# Recognition of a PEP-utilising enzyme mobile domain by a helical minibinder

The target was a PEP-utilising enzyme mobile domain-containing protein from the Patescibacteria group, possibly represented here by a single domain.

Target sequence: MQFKGISACPGKASGLVCIINHTDQFAHCTEENIVLLNQVKPNAALAKKVKAILAVHGGVTSHAAIVARENNKPAIVGLSEEILWKIKNGDMVEVDAEKGIVRKID

Starting binder, 76 residues: SRLKAFEKFERNLKKDYEDVEKYFKSFLKEKIEEALKNGGSLEDIEEIIKSNKRRKKKFKEWLYAFHKKQLLKDLQ

In silico complex, binder last:
Amino acid sequence: MQFKGISACPGKASGLVCIINHTDQFAHCTEENIVLLNQVKPNAALAKKVKAILAVHGGVTSHAAIVARENNKPAIVGLSEEILWKIKNGDMVEVDAEKGIVRKID
Amino acid sequence: SRLKAFEKFERNLKKDYEDVEKYFKSFLKEKIEEALKNGGSLEDIEEIIKSNKRRKKKFKEWLYAFHKKQLLKDLQ
């Protein structure tokens, strides 16, 4: 199962998904996580901590894209809301940010 | 047409530059407020301003390269 978005910063990563709907949830993410942002603006601390950044909606000038680029963090933005229905916290995903592809690993 | 490709390039770049200006302006305000709250010196604030300008310039250079690549594809 794959999802496509806009490459904001190239790179590859695999890890456990951490879904963020509110900034209070940043503490839920660890260095083992790939963060999936649901219309939440990340900060540099979160970007440095996680393996990759995925964002629902947004473009190359979004906060997520800029933060990711500045921290050289693999990132995909502009993802459809569909990903929130099909991916759960703790799911393993593979991110190919250069291709703009997220793949759920089963 | 080639003219339409150049017009698209200029329009998209201008819009993205405007977005980047807003982002870095807001970031600068936030960082200065944080430094003042934590007792930051004038030297600390000057470094924040200089760093913010440098980061904005670097990101705009990347945006230019990004849109130039799209323009070159459109011209083929």

The site on the target comprised a helix bearing H63, I66, R69 and E70, the loop residues V60, T61 and E98, and the strand residues S7 and A8. From the binder's first helix, D16, D19 and V20 met the target's T61, while Y23 and F24 lay against I66. From its second, R55 paired with E70, F59 covered I66 and R69, and W62, L63 and F66 lined the loop at V60 and T61.

Nothing was measured in a laboratory: the structures were predicted, and each effect was called from a computed score for the interface. Every trial edited the best design so far, the incumbent, and was compared with it.

## 1. Positions 24 and 64

The binder was edited from F to Y at position 24 and from Y to I at position 64, and predicted binding was improved. F24 had rested on the target's I66. Tyrosine kept that contact and also reached E70, forming a hydrogen bond. Elsewhere, binder D16 gained a hydrogen bond to T61 and Y23 touched V67. Position 64 had no steady target contact in either form, but neither edit was tested alone, so the credit could not be assigned. Both were carried forward.

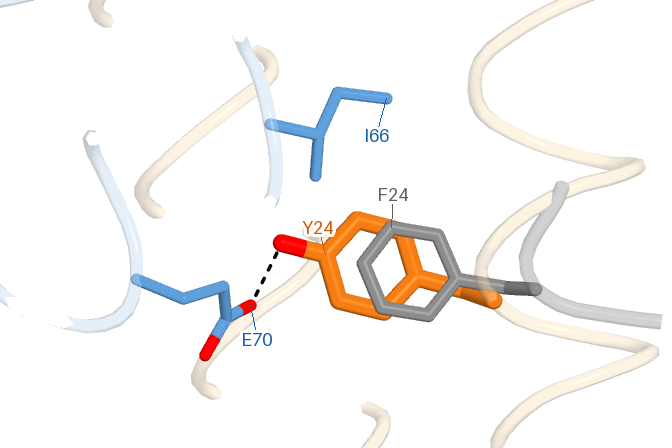
The F to Y edit at position 24 beside target I66 and E70, with the old side chain gray, the new one orange and target residues blue. Dashes in these pictures mark polar contacts in a single prediction; the text goes by what most predictions agree on, which may be fewer bonds.

## 2. Position 59

Changing F to Q at position 59 gave a design far superior by the score. Like phenylalanine, glutamine lay against the target's I66 and R69, but it added a hydrogen bond to R69. An amide can accept such a bond from arginine, which plausibly suited this partly charged patch. Binder W62 also gained contact with A8, and L63 with V60, although a few first-helix contacts lapsed. This design became the incumbent.

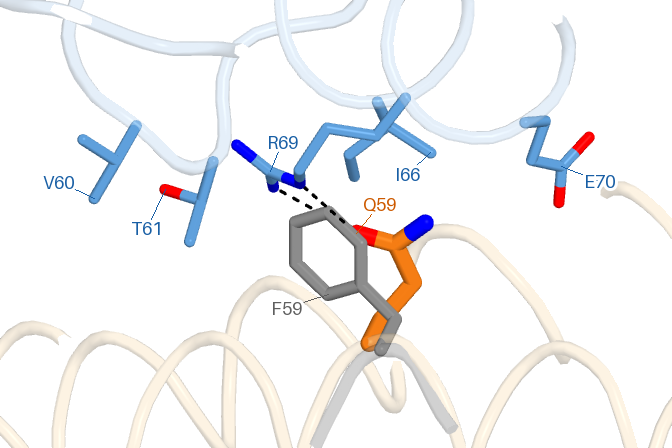
The F to Q edit at position 59, with target V60, T61, I66, R69 and E70.

## 3. Position 59

An edit from Q to Y at position 59 was predicted to impair binding greatly. Tyrosine still touched the target's I66 and R69, but the hydrogen bond to R69 gave way to one with the backbone of V60, and binder W62 lost A8. The new bond apparently did not compensate, perhaps because a bulky ring disturbed the neighbouring tryptophan. Q59 was retained.

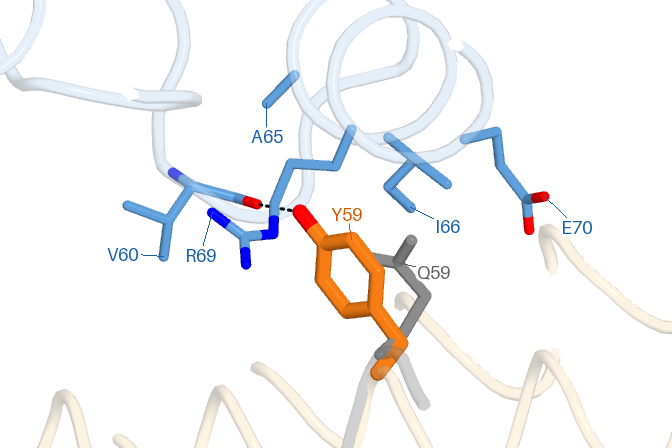
The Q to Y edit at position 59, with target V60, A65, I66, R69 and E70.

## 4. Positions 24 and 66

With Y to N at position 24 and F to N at position 66, predicted binding was sharply reduced. The binder's Y24 had engaged the target's I66 and E70, and its F66 had covered I6 and V60. Neither asparagine held a steady contact. Q59 moved its hydrogen bond from R69 to E70, and R55 gained a salt bridge to E70. Short polar groups were probably poor cover for the hydrophobic surfaces, though the separate costs were unknown. The incumbent stood.

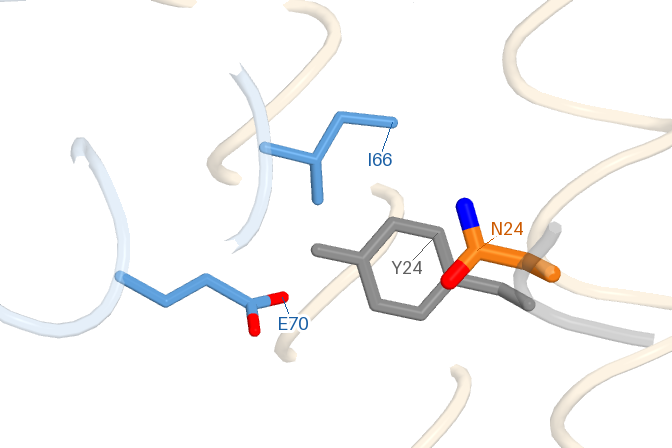
The Y to N edit at position 24, with target I66 and E70.

## 5. Positions 59 and 62

The combination of Q to M at position 59 and W to L at position 62 was far inferior by the score. The binder could no longer be placed reliably, so no new contacts could be read. Methionine lacked the amide that had bonded to the target's R69, and leucine was much smaller than the tryptophan that had spanned A8, V60 and R69. Either loss could have mattered, and both edits were dropped.

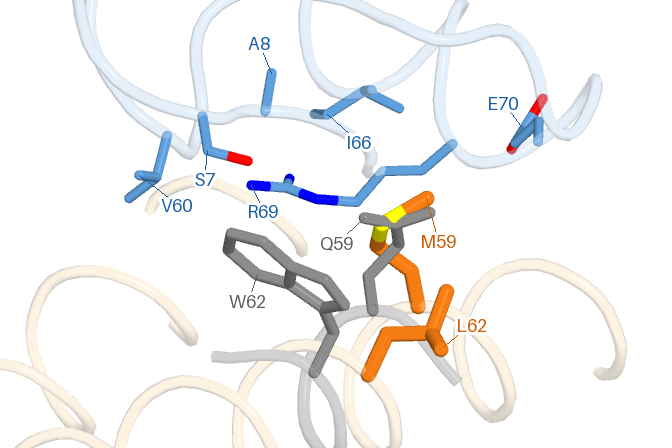
The Q to M edit at position 59 and W to L edit at position 62, with target S7, A8, V60, I66, R69 and E70.

## 6. Positions 55 and 59

Editing R to N at position 55 and Q to H at position 59 was predicted to impair binding severely. Position 55 only grazed the target's E70, before and after. Histidine kept the contacts with I66 and R69, including the hydrogen bond, and also touched E70. These contacts did not explain the decline, but they showed that a bond to R69 was no guarantee of a good outcome. Neither edit was kept.

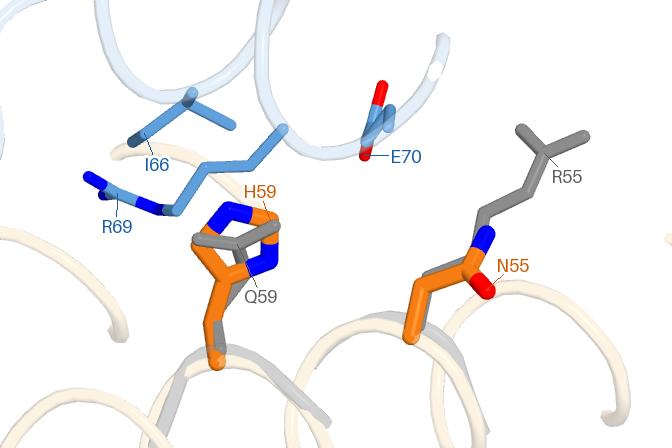
The R to N edit at position 55 and Q to H edit at position 59, with target I66, R69 and E70.

## 7. Positions 16 and 62

After D to Q at position 16 and W to D at position 62, predicted binding was greatly reduced. D16 had touched the target's T61, and W62 had covered A8, V60 and R69, but the variant had no dependable placement. Aspartate might in principle pair with R69, yet it offered little nonpolar surface for A8 and V60. The two effects could not be separated, and the incumbent remained.

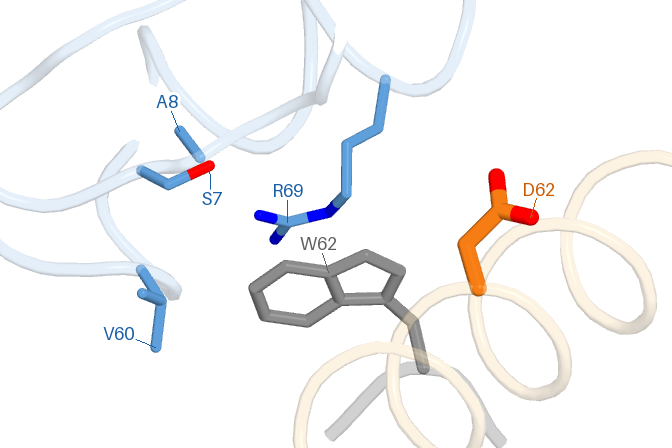
The W to D edit at position 62, with target S7, A8, V60 and R69.

## 8. Position 62

A single edit, W to Q at position 62, was far inferior by the score. Without the tryptophan's contacts to the target's A8, V60 and R69, the binder's position became uncertain. Removing this one ring was therefore enough for a large decline, suggesting that it anchored the interface by bridging strand, loop and helix. W62 stayed.

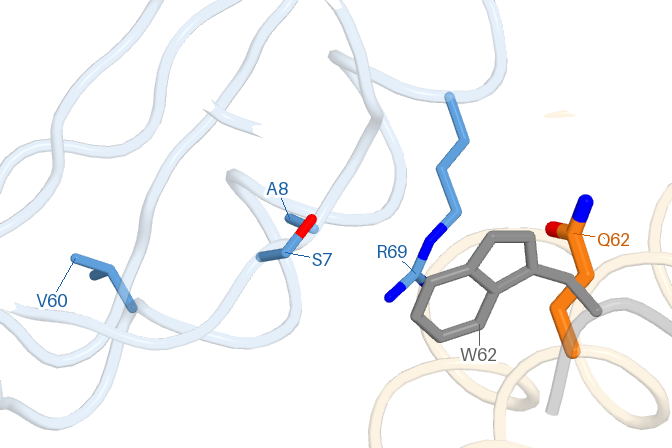
The W to Q edit at position 62, with target S7, A8, V60 and R69.

## 9. Position 69

Exchanging K for R at the binder's position 69 left predicted binding essentially unchanged. Neither side chain made steady contact with the target, and the positive charge was preserved, so the interface presumably had little to respond to. The edit was not adopted.

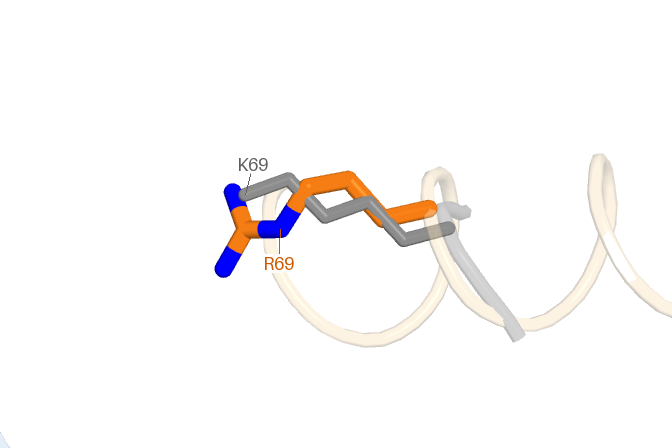
The K to R edit at position 69, with no target residue near enough to be drawn.

## 10. Positions 24 and 66

The edits Y to F at position 24 and F to L at position 66 were together predicted to improve binding. F24 kept the target's I66 but gave up E70, while L66 kept V60 but gave up I6. Binder R55 now lay against E70 in a salt bridge, and Y23 formed a hydrogen bond to H63. Q59 lost its packing against R69 but remained bonded to it.

Removing the hydroxyl may have freed E70 for R55, or leucine may have fitted the loop better. Either way, the tyrosine's hydrogen bond was dispensable here. Both edits entered the incumbent.

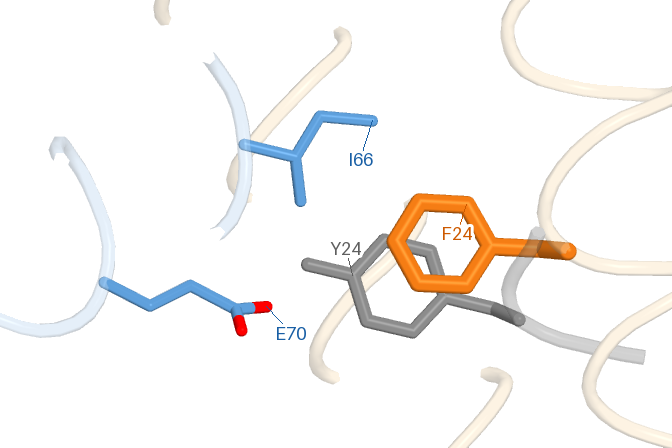
The Y to F edit at position 24, with target I66 and E70.

## 11. Position 62

On this incumbent, W to Q at position 62 was inferior by the score. Glutamine touched the target's R69 and bonded to its backbone, and Q59 regained packing there. However, position 62 lost A8 and V60, and binder L66 lost V60 too. The penalty was milder than in trial 8, but a polar bond again seemed no substitute for broad nonpolar cover. The edit was discarded.

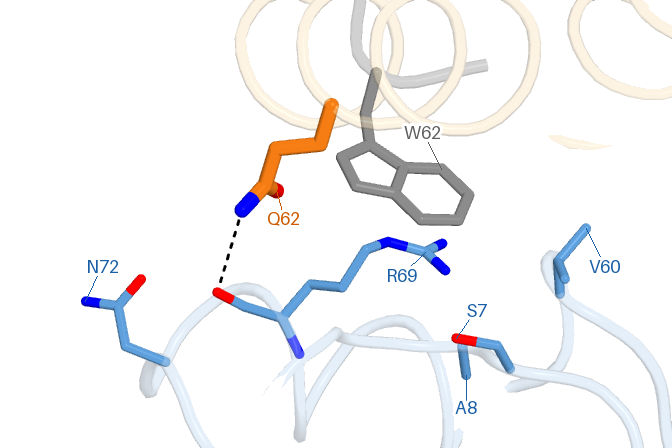
The W to Q edit at position 62, with target S7, A8, V60, R69 and N72.

## 12. Position 59

Predicted binding was greatly reduced by Q to F at position 59. The ring touched the target's I66 and R69 but could not accept glutamine's hydrogen bond. Binder W62 lost A8, L63 lost V60, and Y23 lost its bond to H63. This mirrored trial 2 and suggested that glutamine also let its neighbours seat closely. Q59 was kept.

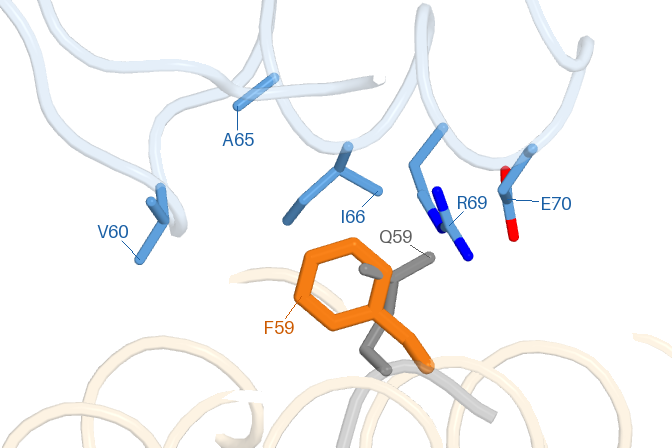
The Q to F edit at position 59, with target V60, A65, I66, R69 and E70.

## 13. Position 19

With D to E at position 19, predicted binding was about the same. The longer acid still touched the target's T61 but lacked aspartate's hydrogen bond to it. That bond appeared to contribute little, and the incumbent kept D19.

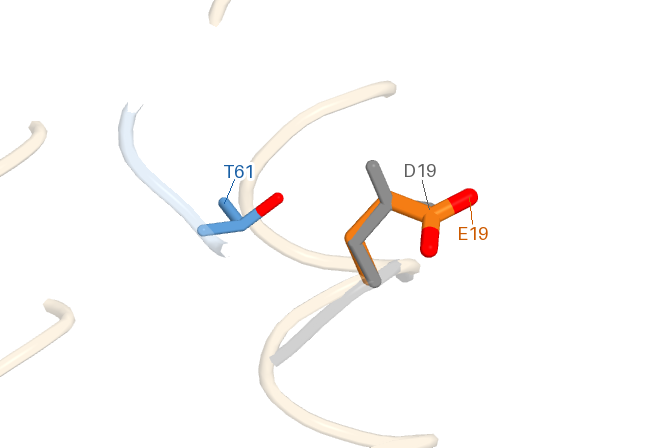
The D to E edit at position 19, with target T61.

## 14. Positions 16 and 62

Pairing D to Q at position 16 with W to Q at position 62 was predicted to impair binding markedly. Q16 touched the target's V60 as well as T61, but Q62 retained only R69. Binder F24 also lost I66, and R55 its packing on E70. The decline exceeded that of trial 11, so Q16 probably added a cost, perhaps by shifting the binder. Neither edit was carried forward.

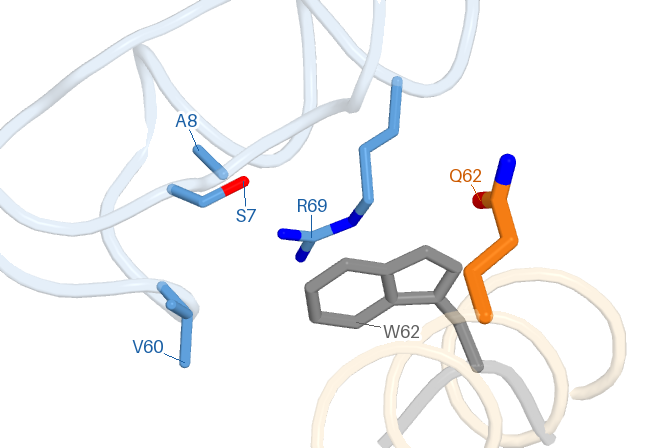
The W to Q edit at position 62, with target S7, A8, V60 and R69.

## 15. Position 69

The edit K to R at the binder's position 69 was roughly equivalent by the score. In this incumbent, lysine formed a salt bridge with the target's E98, whereas arginine made no steady contact. The bridge thus seemed to add little, as is common for exposed ion pairs. K69 remained.

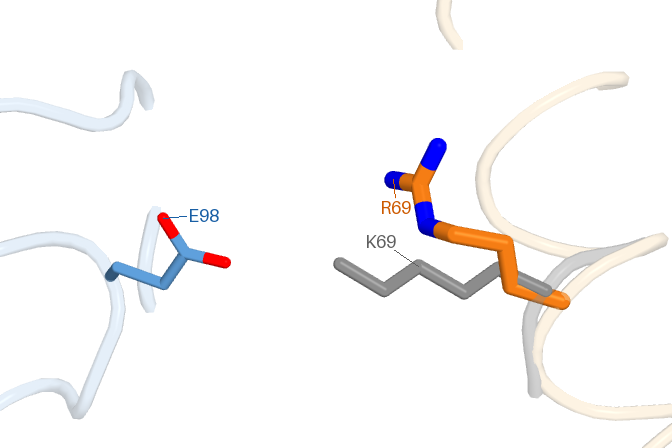
The K to R edit at position 69, with target E98.

## 16. Positions 3 and 62

Combining L to I at position 3 with W to Q at position 62 reduced predicted binding. Position 3 had no steady target contact in either form. As in trial 11, Q62 touched the target's R69 and bonded to its backbone but lost A8 and V60, and binder L66 lost V60. The similar result pointed to the missing tryptophan as the cause. The incumbent was retained.

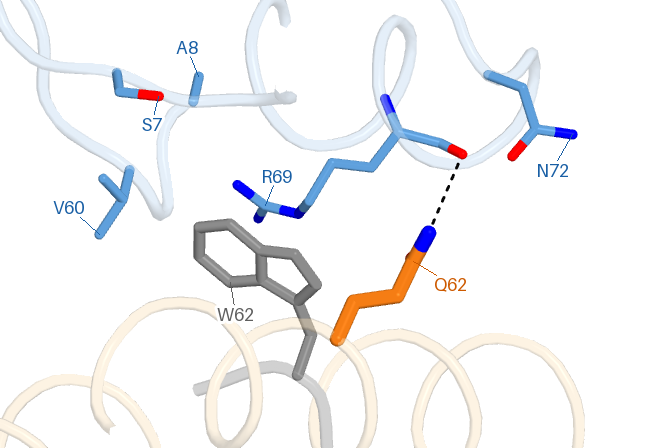
The W to Q edit at position 62, with target S7, A8, V60, R69 and N72.

## The resulting design

The best design was that of trial 10, which had a confidently modelled interface and was far superior to the start by the score. Its net edits were F to Q at position 59, Y to I at position 64 and F to L at position 66.

Final binder: SRLKAFEKFERNLKKDYEDVEKYFKSFLKEKIEEALKNGGSLEDIEEIIKSNKRRKKKQKEWLIALHKKQLLKDLQ

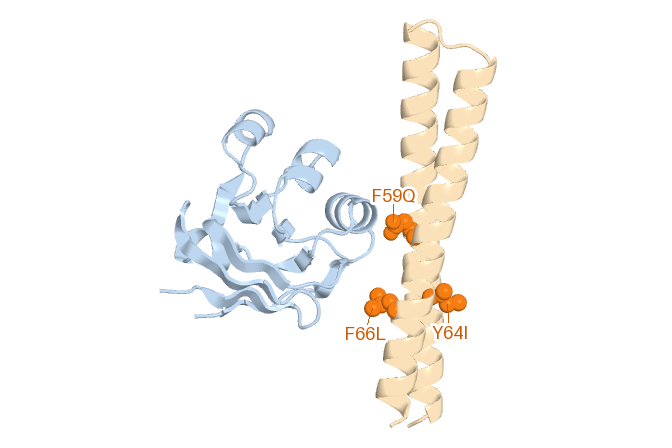
The final complex, with the target pale blue, the binder pale orange and side chains differing from the start as orange spheres.

## What the target wanted from a binder

The predictions most clearly favored two binder residues: tryptophan at position 62, spanning the target's A8, V60 and R69, and glutamine at position 59, lying on I66 and bonding to R69. Around them, they favored an aromatic ring at position 24 against I66 and a hydrophobic side chain at position 66 against V60, with phenylalanine and leucine the best pair tried.

The preferred design also had binder Y23 bonded to H63, R55 paired with E70, L63 on V60 and T61, and D16, D19 and V20 around T61, though few of these were tested alone. The conservative edits at binder positions 19 and 69 made little difference.

The predictions argued against phenylalanine or tyrosine at position 59, smaller or polar replacements for W62, asparagine at both 24 and 66, and probably glutamine at 16. Overall, they favored continuous nonpolar cover with one well-placed amide over hydrogen bonds gained at the expense of that cover.